The binder covered a largely hydrophobic hollow in a DUF4440 domain-containing protein from Pedobacter, bounded by helices on one side and β-strands on the other. Each effect described here was computed from predicted structures, and none was confirmed by experiment.

Target sequence: MRPILLFILFVIFTCNVNAQDTLIVRNDVNIMLNAMLKNSMSILADYTHPKILASMGGREKAIETMNTGLSEIKSKGMSFRSASIGKIGKFYTKGNKVYCVIPHDITINTEGGYLSSLSSVLGISPDQGKTWKFVSAGNIGRDKLKTLFPELPDGMQILPQTAPVFHKKAP

Starting binder, a 63-residue minibinder: MSIFAFPFLEPILQAVIQYAKRELKKAKKSSDKSSDKGSRKEKFLKELIEALEDVLEEFDIPP

In silico complex, binder last:
Amino acid sequence: MRPILLFILFVIFTCNVNAQDTLIVRNDVNIMLNAMLKNSMSILADYTHPKILASMGGREKAIETMNTGLSEIKSKGMSFRSASIGKIGKFYTKGNKVYCVIPHDITINTEGGYLSSLSSVLGISPDQGKTWKFVSAGNIGRDKLKTLFPELPDGMQILPQTAPVFHKKAP
Amino acid sequence: MSIFAFPFLEPILQAVIQYAKRELKKAKKSSDKSSDKGSRKEKFLKELIEALEDVLEEFDIPP
Repeated sequence: MRPILLFILFVIFTCNVNAQDTLIVRNDVNIMLNAMLKNSMSILADYTHPKILASMGGREKAIETMNTGLSEIKSKGMSFRSASIGKIGKFYTKGNKVYCVIPHDITINTEGGYLSSLSSVLGISPDQGKTWKFVSAGNIGRDKLKTLFPELPDGMQILPQTAPVFHKKAP
Repeated sequence: MSIFAFPFLEPILQAVIQYAKRELKKAKKSSDKSSDKGSRKEKFLKELIEALEDVLEEFDIPP
């Protein structure tokens, strides 16, 4: 029995766990971005953490609120332009729970140009990265996040939303 | 609990509000304040800000 073979198997196992978690989160966020672009708030609510839905008055009320806000924006001549995510942040583990921050960039068509704004979502898994729910993280503040999620890792940086930048179209 | 942290849509509403507030401030400083066009722009921006802030505040339940 060669001890070198056992060491290689251990290293391969640990690397694969991290890669699988990143793929799951990327897939979930891509489903959510596509659902947003298609105005499917039901799908977005499926991926929204239940504590956030509850604080908004429940799933149905949360969907209604988001649809109202989106309708107000559209009635003023704005529309989605582009949506992408940045590099998925470091995974932090506390017991069975896993946390990561995912930066995102969403742009909105406006009269004469577009708006860009950077923000982030916090991904939370209760089951070692197998299933994920998300919270908008750019505006809530660490104190409120810690109240909702007391095990939130102290060393994890939460990316705040940046001020919107208007980009004028060339004449 | 004031947790209006719905993914993606919450920061979009926030960005539009911040942009509209900056444009309103510019419109108030403009020499156009006496024109009908300047007045309509101010009204449009005020109504947008109010509508979106009402959306965000409707479910802001204090702790």

The binder's N-terminal loop lay in the hollow, its first helix ran between target I73 and P164, and its second followed the target helix spanning K61 to K76. Each mutant was built on, and compared with, the best design so far, called the current lead. Substitutions always refer to the binder, and the partners they contact to the target.

## Mutant 1: F6L, P7H

In the binder's loop, F6 lay among target L44, A45, T48, L53, M56 and M66, and P7 against M32, T48 and F134. The predicted effect of the pair was much weaker binding. No reliable pose emerged. A smaller side chain at 6, or a polar ring replacing the rigid proline, may have spoiled the loop's fit.

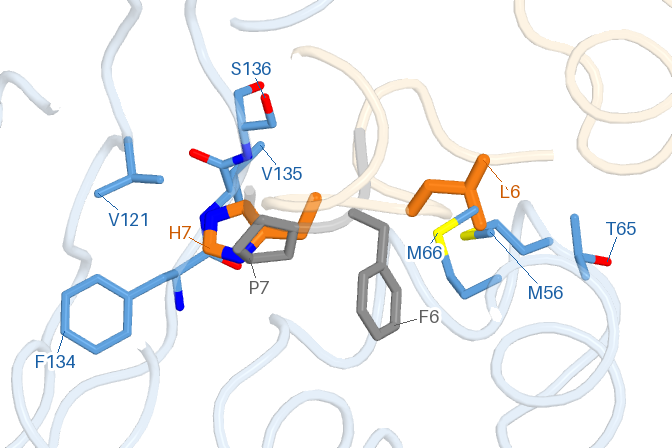
F6L and P7H overlaid on the earlier pose near target M56, M66 and F134, with old side chains gray, new ones orange and target residues blue. In every panel, a dashed line is a polar contact in that particular model; the description keeps to bonds found in a majority of the models.

## Mutant 2: L13F, Y19F, F59H

In the first helix, L13 touched target G69 and I73, and Y19 touched L115 and F166; in the second, F59 met M56, K61 and T65. Together, the substitutions gave a better predicted binder, which became the current lead. F13 additionally reached M66 and L70, F19 kept the tyrosine's partners, and H59 made no persistent contact. Glycine leaves room on a helix surface, so a larger ring over target G69 was a plausible, though unisolated, source of the gain.

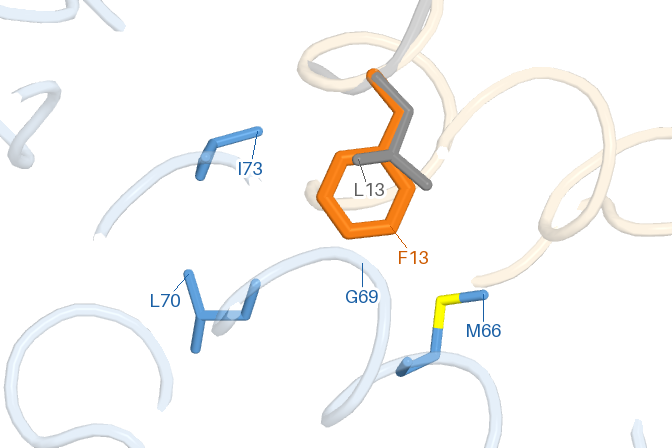
L13F beside target M66, G69, L70 and I73.

## Mutant 3: F44M, V55I

In the second helix, F44 rested on target K76, and V55 on T65 and G69. For predicted binding the pair was about neutral, and it was not retained. M44 still met K76, while I55 touched T65 and T68. Both sites apparently accepted a similar nonpolar side chain.

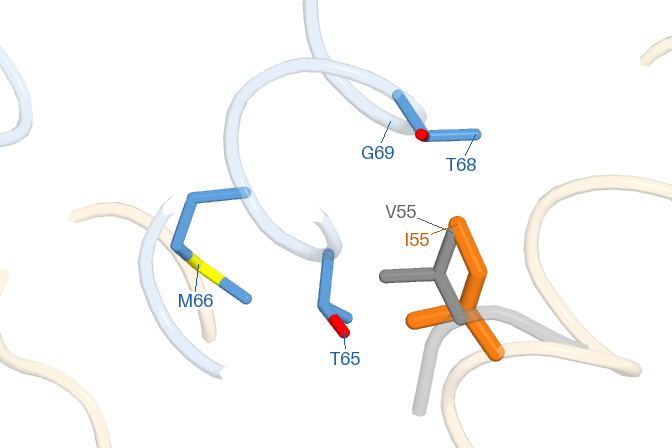
V55I beside target T65, T68 and G69.

## Mutant 4: L9Y, E47Q, L52H

Binder L9 sat among target M36, M41, M66 and F80, E47 formed a salt bridge with K76, and L52 covered G69 and I73. Binding was expected to fall far below that of the current lead. The binder shifted: Y9 kept only M66, Q47 lost steady contact, and H52 merely grazed E72. Polar rings probably suited the two leucine sites poorly, although the lost salt bridge could also have contributed.

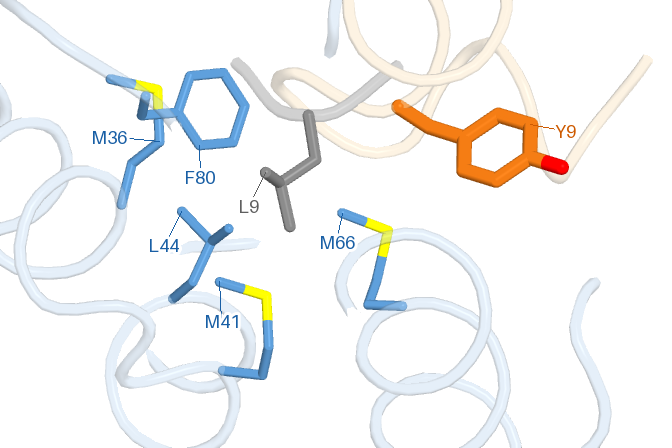
L9Y among target M36, M41, M66 and F80.

## Mutant 5: F4D, L52M

The loop residue F4 touched target M56, and binder L52 lay over G69 and I73. The mutant was classed as roughly neutral for predicted affinity and set aside. D4 still touched M56, and M52 added E72 to the leucine's partners. Position 4 seemed not to need a ring, and methionine presumably preserved the nonpolar cover at 52.

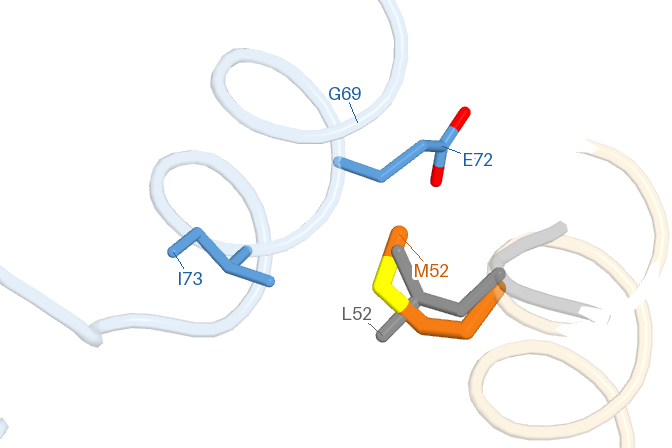
L52M beside target G69, E72 and I73.

## Mutant 6: Q14A, L52K

Binder Q14 only brushed target N139 and Q161, whereas L52 packed against G69 and I73. The pair greatly weakened predicted affinity, and the complex could not be modelled with confidence. Since Q14 had made so little contact, the likelier cause was a charged lysine on a nonpolar patch that had accepted methionine.

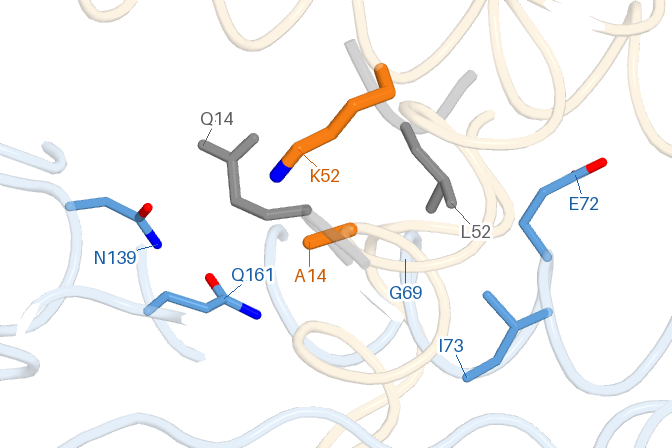
Q14A and L52K overlaid on the earlier pose near target G69, I73, N139 and Q161.

## Mutant 7: P7A, E10P, L48M

Binder P7 contacted target M32, T48 and F134, E10 hydrogen-bonded to S136 and N139, and L48 touched I73, K76 and M78. The computed effect was far weaker binding. A7 reached only M32, P10 lay against S136 without the hydrogen bonds, and M48 lost I73. Alanine probably underfilled the proline's site, and moving a proline along the chain may also have altered the backbone.

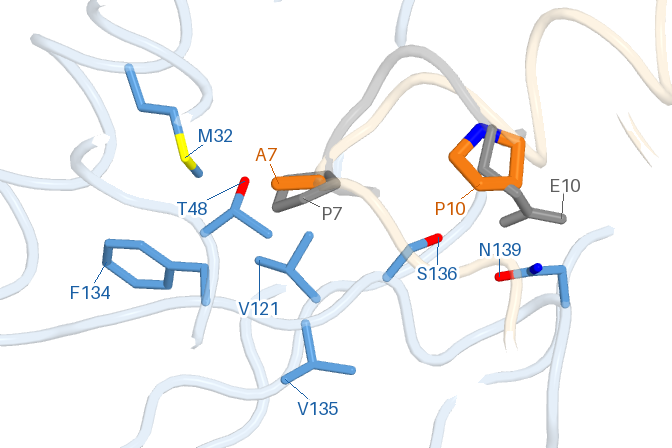
P7A and E10P near target M32, T48, F134, S136 and N139.

## Mutant 8: E10R, E47Q

Binder E10 had hydrogen-bonded to target S136 and N139, and E47 had paired with K76. Relative to the current lead, this was a poorer predicted binder. R10 lay against N139 and I140 without those bonds, and Q47 scarcely reached E72 and K76. The long cationic side chain at 10, the broken salt bridge, or both could have been responsible.

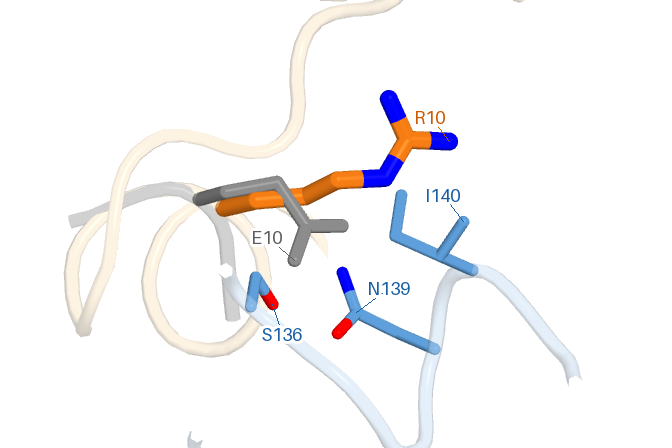
E10R beside target S136, N139 and I140.

## Mutant 9: F13L, V55M

Binder F13 spanned target M66, G69, L70 and I73, and V55 touched T65 and G69. In the prediction, the pair was strongly detrimental to binding. L13 no longer reached L70, while M55 added T68. This supported a role for the ring at 13, but one lost contact hardly explained so large a drop, and the longer methionine may have shared the blame.

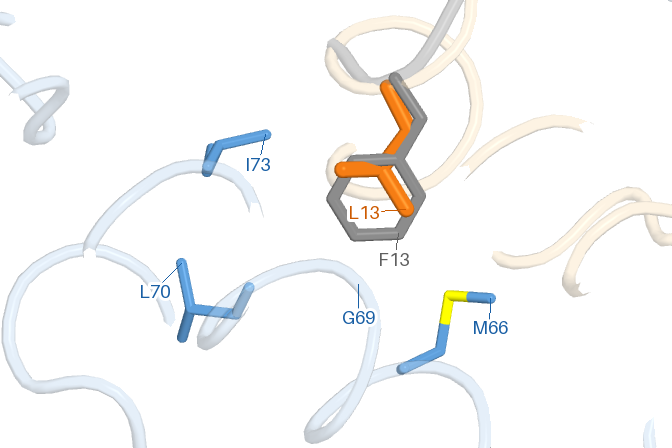
F13L beside target M66, G69, L70 and I73.

## Mutant 10: F4S, E10L, F13T

Binder F4 touched target M56, E10 bonded to S136 and N139, and F13 covered the helix around G69. Binding was expected to decrease sharply, and no dependable pose was found. Position 4 had already tolerated a small polar residue, so suspicion fell on the short threonine at 13 and on leucine facing polar partners at 10.

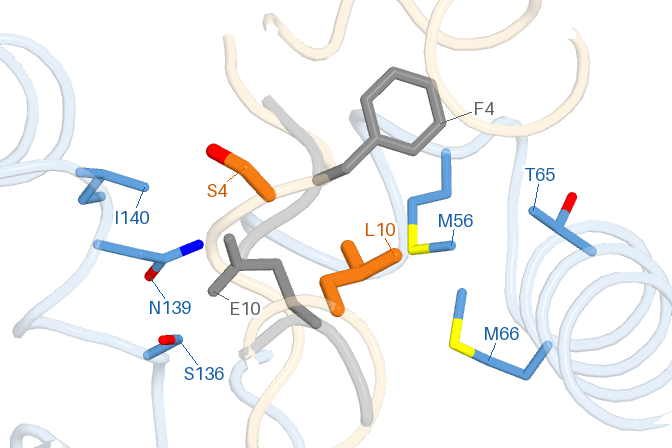
F4S and E10L overlaid on the earlier pose near target M56, S136 and N139.

## Mutant 11: L48W, A51Y

In the second helix, L48 met target I73, K76 and M78, and A51 met E72. The mutant was classed as strongly affinity-reducing in the prediction. The pose changed, and neither aromatic residue held a contact. The two helices had probably been too closely apposed to admit such bulk.

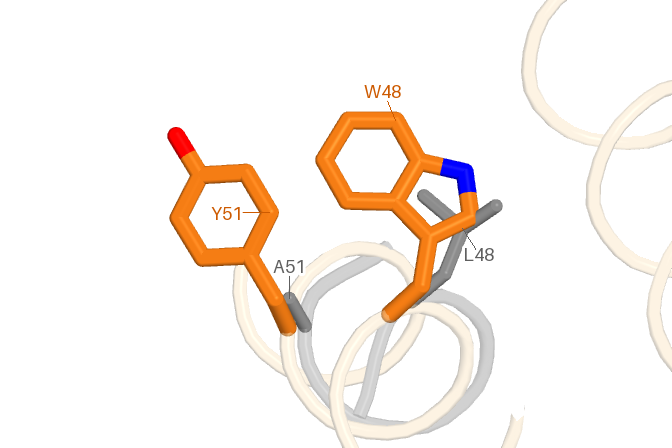
L48W and A51Y, with the old binder overlaid on the new pose and no target residue near enough to draw.

## Mutant 12: P7E, F19L

Binder P7 nestled against target M32, T48 and F134, and F19 against L115 and F166. These substitutions markedly lowered predicted affinity and left no credible pose. Burying a carboxylate in the proline's mostly nonpolar site would be costly, although losing the ring at 19 may have mattered too.

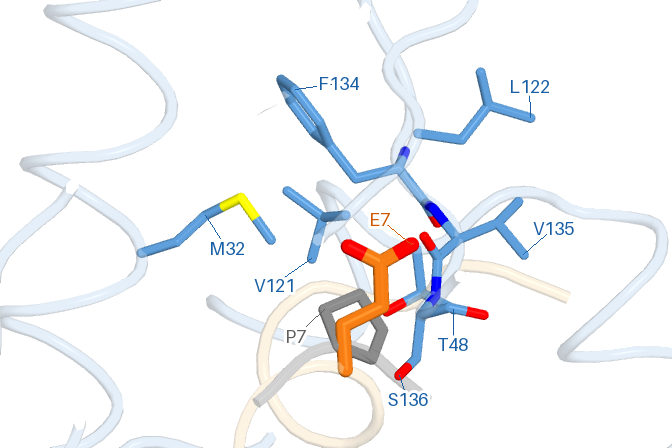
P7E overlaid on the earlier pose near target M32, T48 and F134.

## Mutant 13: A5H, L9G

Binder A5 touched target I52 and formed a backbone hydrogen bond with S136, while L9 lay among M36, M41, M66 and F80. The modelled effect was much weaker binding. H5 kept the alanine's interactions and added I140, but G9 barely reached M36 and M66. Glycine most likely left a cavity, and it also tends to destabilise helices.

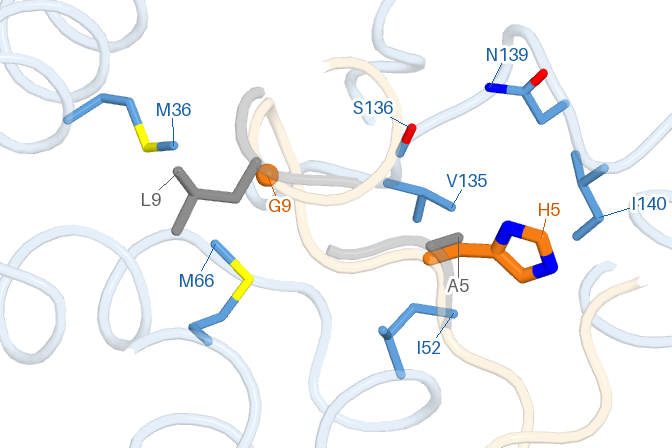
A5H and L9G near target M36, I52, M66, S136 and I140.

## Mutant 14: L48K, L52M, V55N

Binder L48, L52 and V55 formed a nonpolar stripe facing target T65, G69, I73, K76 and M78. The result was a far poorer predicted binder than the current lead, with no trustworthy pose. Because L52M had been tolerated in mutant 5, the charge at 48 or the amide at 55 was the more probable cause.

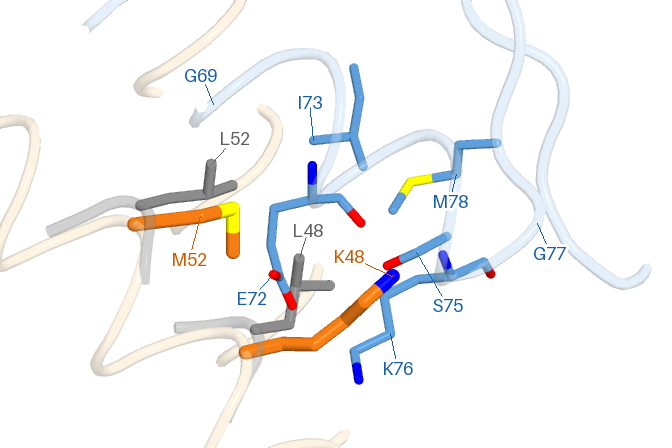
L48K and L52M overlaid on the earlier pose near target G69, I73, K76 and M78.

## Mutant 15: P7F, Q14D

Binder P7 sat against target M32, T48 and F134, and Q14 lightly touched N139 and Q161. For computed binding, the pair was highly detrimental. D14 remained marginal, but F7 lay against M56 and M66 instead, and binder A5 lost its backbone bond to target S136. The ring seemed too large for the proline's site, forcing the loop to rearrange.

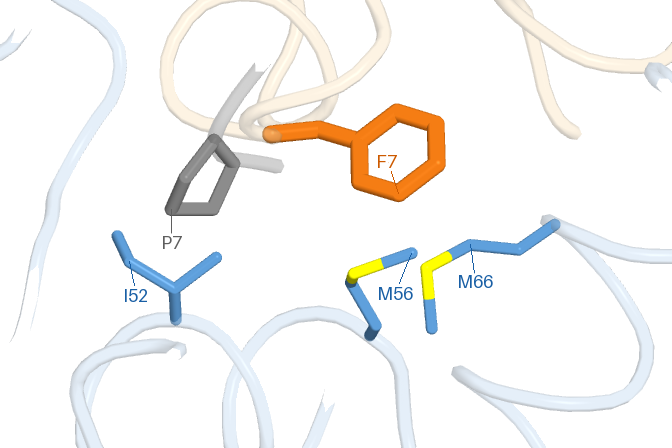
P7F near target I52, M56 and M66, with the old binder overlaid on the new pose.

## Mutant 16: F44M, D60A

Binder F44 leaned on target K76, and D60, just beyond the second helix, had no lasting contact. Binding was expected to stay about level, so the current lead was kept. M44 again met K76, and A60 remained off the interface. Neither the ring nor the charge appeared necessary.

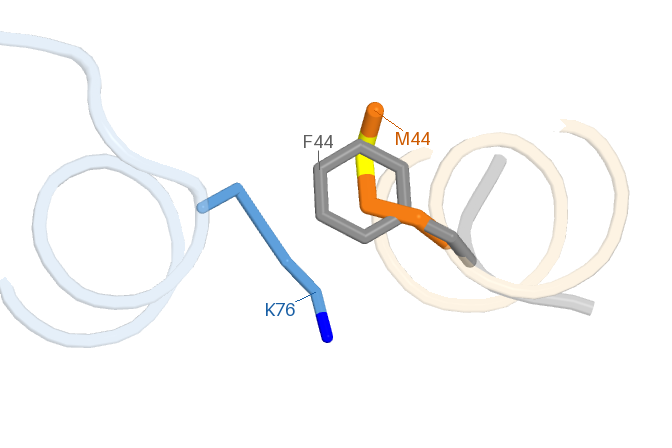
F44M beside target K76.

## Mutant 17: S2A, Q18M, F19Y

Binder S2 skimmed target S55, Q18 touched P164, and F19 lay on L115 and F166. The mutant was classed as approximately neutral for predicted affinity and was not carried forward. A2 stayed peripheral, M18 added A163, and Y19 kept both partners. The hydroxyl at 19 thus seemed unimportant, making Y19F an unlikely source of the gain in mutant 2.

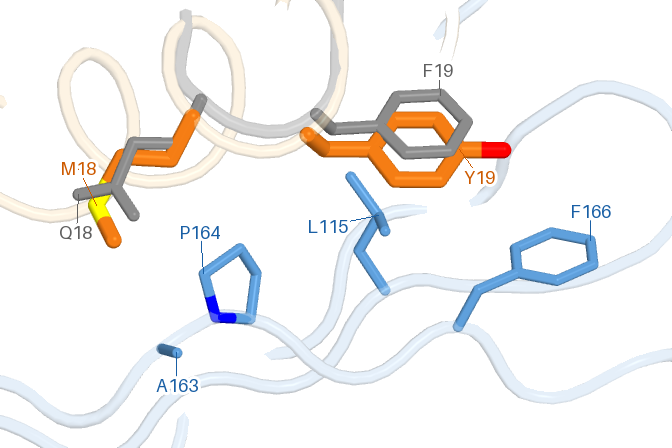
Q18M and F19Y beside target L115, A163, P164 and F166.

## Mutant 18: F8L, E10D

Binder F8 reached into a pocket of target M32, L33, M36, L44, H104, I106 and V121, and E10 hydrogen-bonded to S136 and N139. The pair improved predicted affinity, and this mutant became the current lead. L8 lost L44 and V121, and D10 only brushed M66 and N139, so their own contacts did not explain the gain. Smaller side chains may have let the loop settle differently: binder F4 gained a backbone hydrogen bond to target N139, and binder F6 and P7 reached target M41 and V135, respectively.

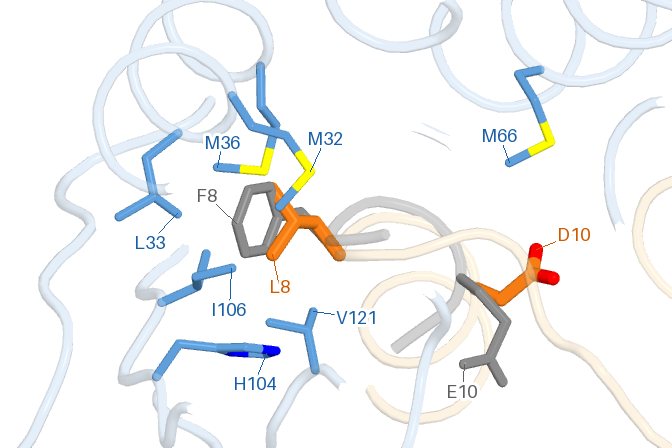
F8L and E10D near target M32, L33, M36, M66, H104 and I106.

## Mutant 19: L9G, H59Y

Binder L9 now contacted target M36, M41, L44, M66, L70 and F80, and H59 touched M56 and T65. The predicted effect was again much weaker binding. G9 only grazed M36, and Y59 kept M56. A large loss had accompanied L9G with two different companions, which pointed to the emptied pocket.

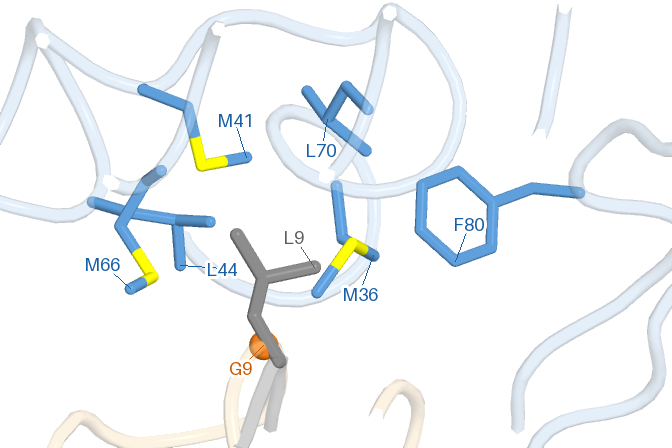
L9G among target M36, M41, L44, M66, L70 and F80.

## Final design and target preferences

Mutant 18 was the best design overall, carrying F8L, E10D, L13F, Y19F and F59H. It had a confidently modelled interface and was predicted to bind better than the starting design.

Final sequence: MSIFAFPLLDPIFQAVIQFAKRELKKAKKSSDKSSDKGSRKEKFLKELIEALEDVLEEHDIPP

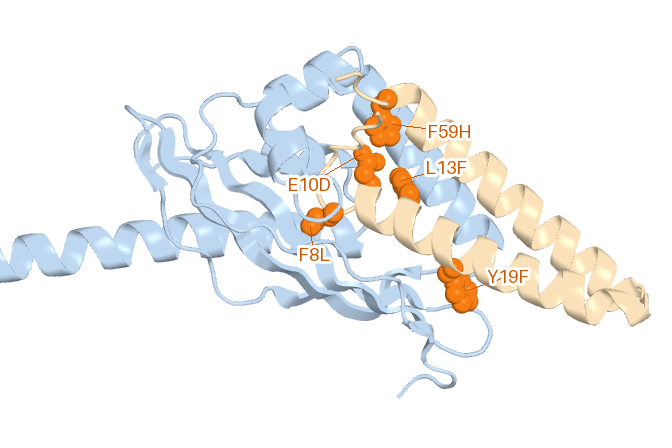
The final complex, with the target pale blue, the binder pale orange and side chains differing from the start as orange spheres.

Although no substitution was tested alone, the predictions favored a closely fitted hydrophobic core at binder positions 6 to 9: phenylalanine at 6, proline at 7 against target M32 and F134, and leucines at 8 and 9, the latter among target M36, M66 and F80. They also favored phenylalanine at 13 over target G69 and L70, an acidic residue at 10, and either phenylalanine or tyrosine at 19.

Along the second helix, moderately sized nonpolar residues were preferred at 48, 52 and 55, and the lead kept the salt bridge from binder E47 to target K76. Positions 2, 4, 18, 44 and 60 tolerated change. The predictions disfavored replacing P7, putting glycine or tyrosine at 9, shrinking F13, crowding 48 and 51 with aromatic rings, and placing charged or polar groups in the second helix's nonpolar stripe.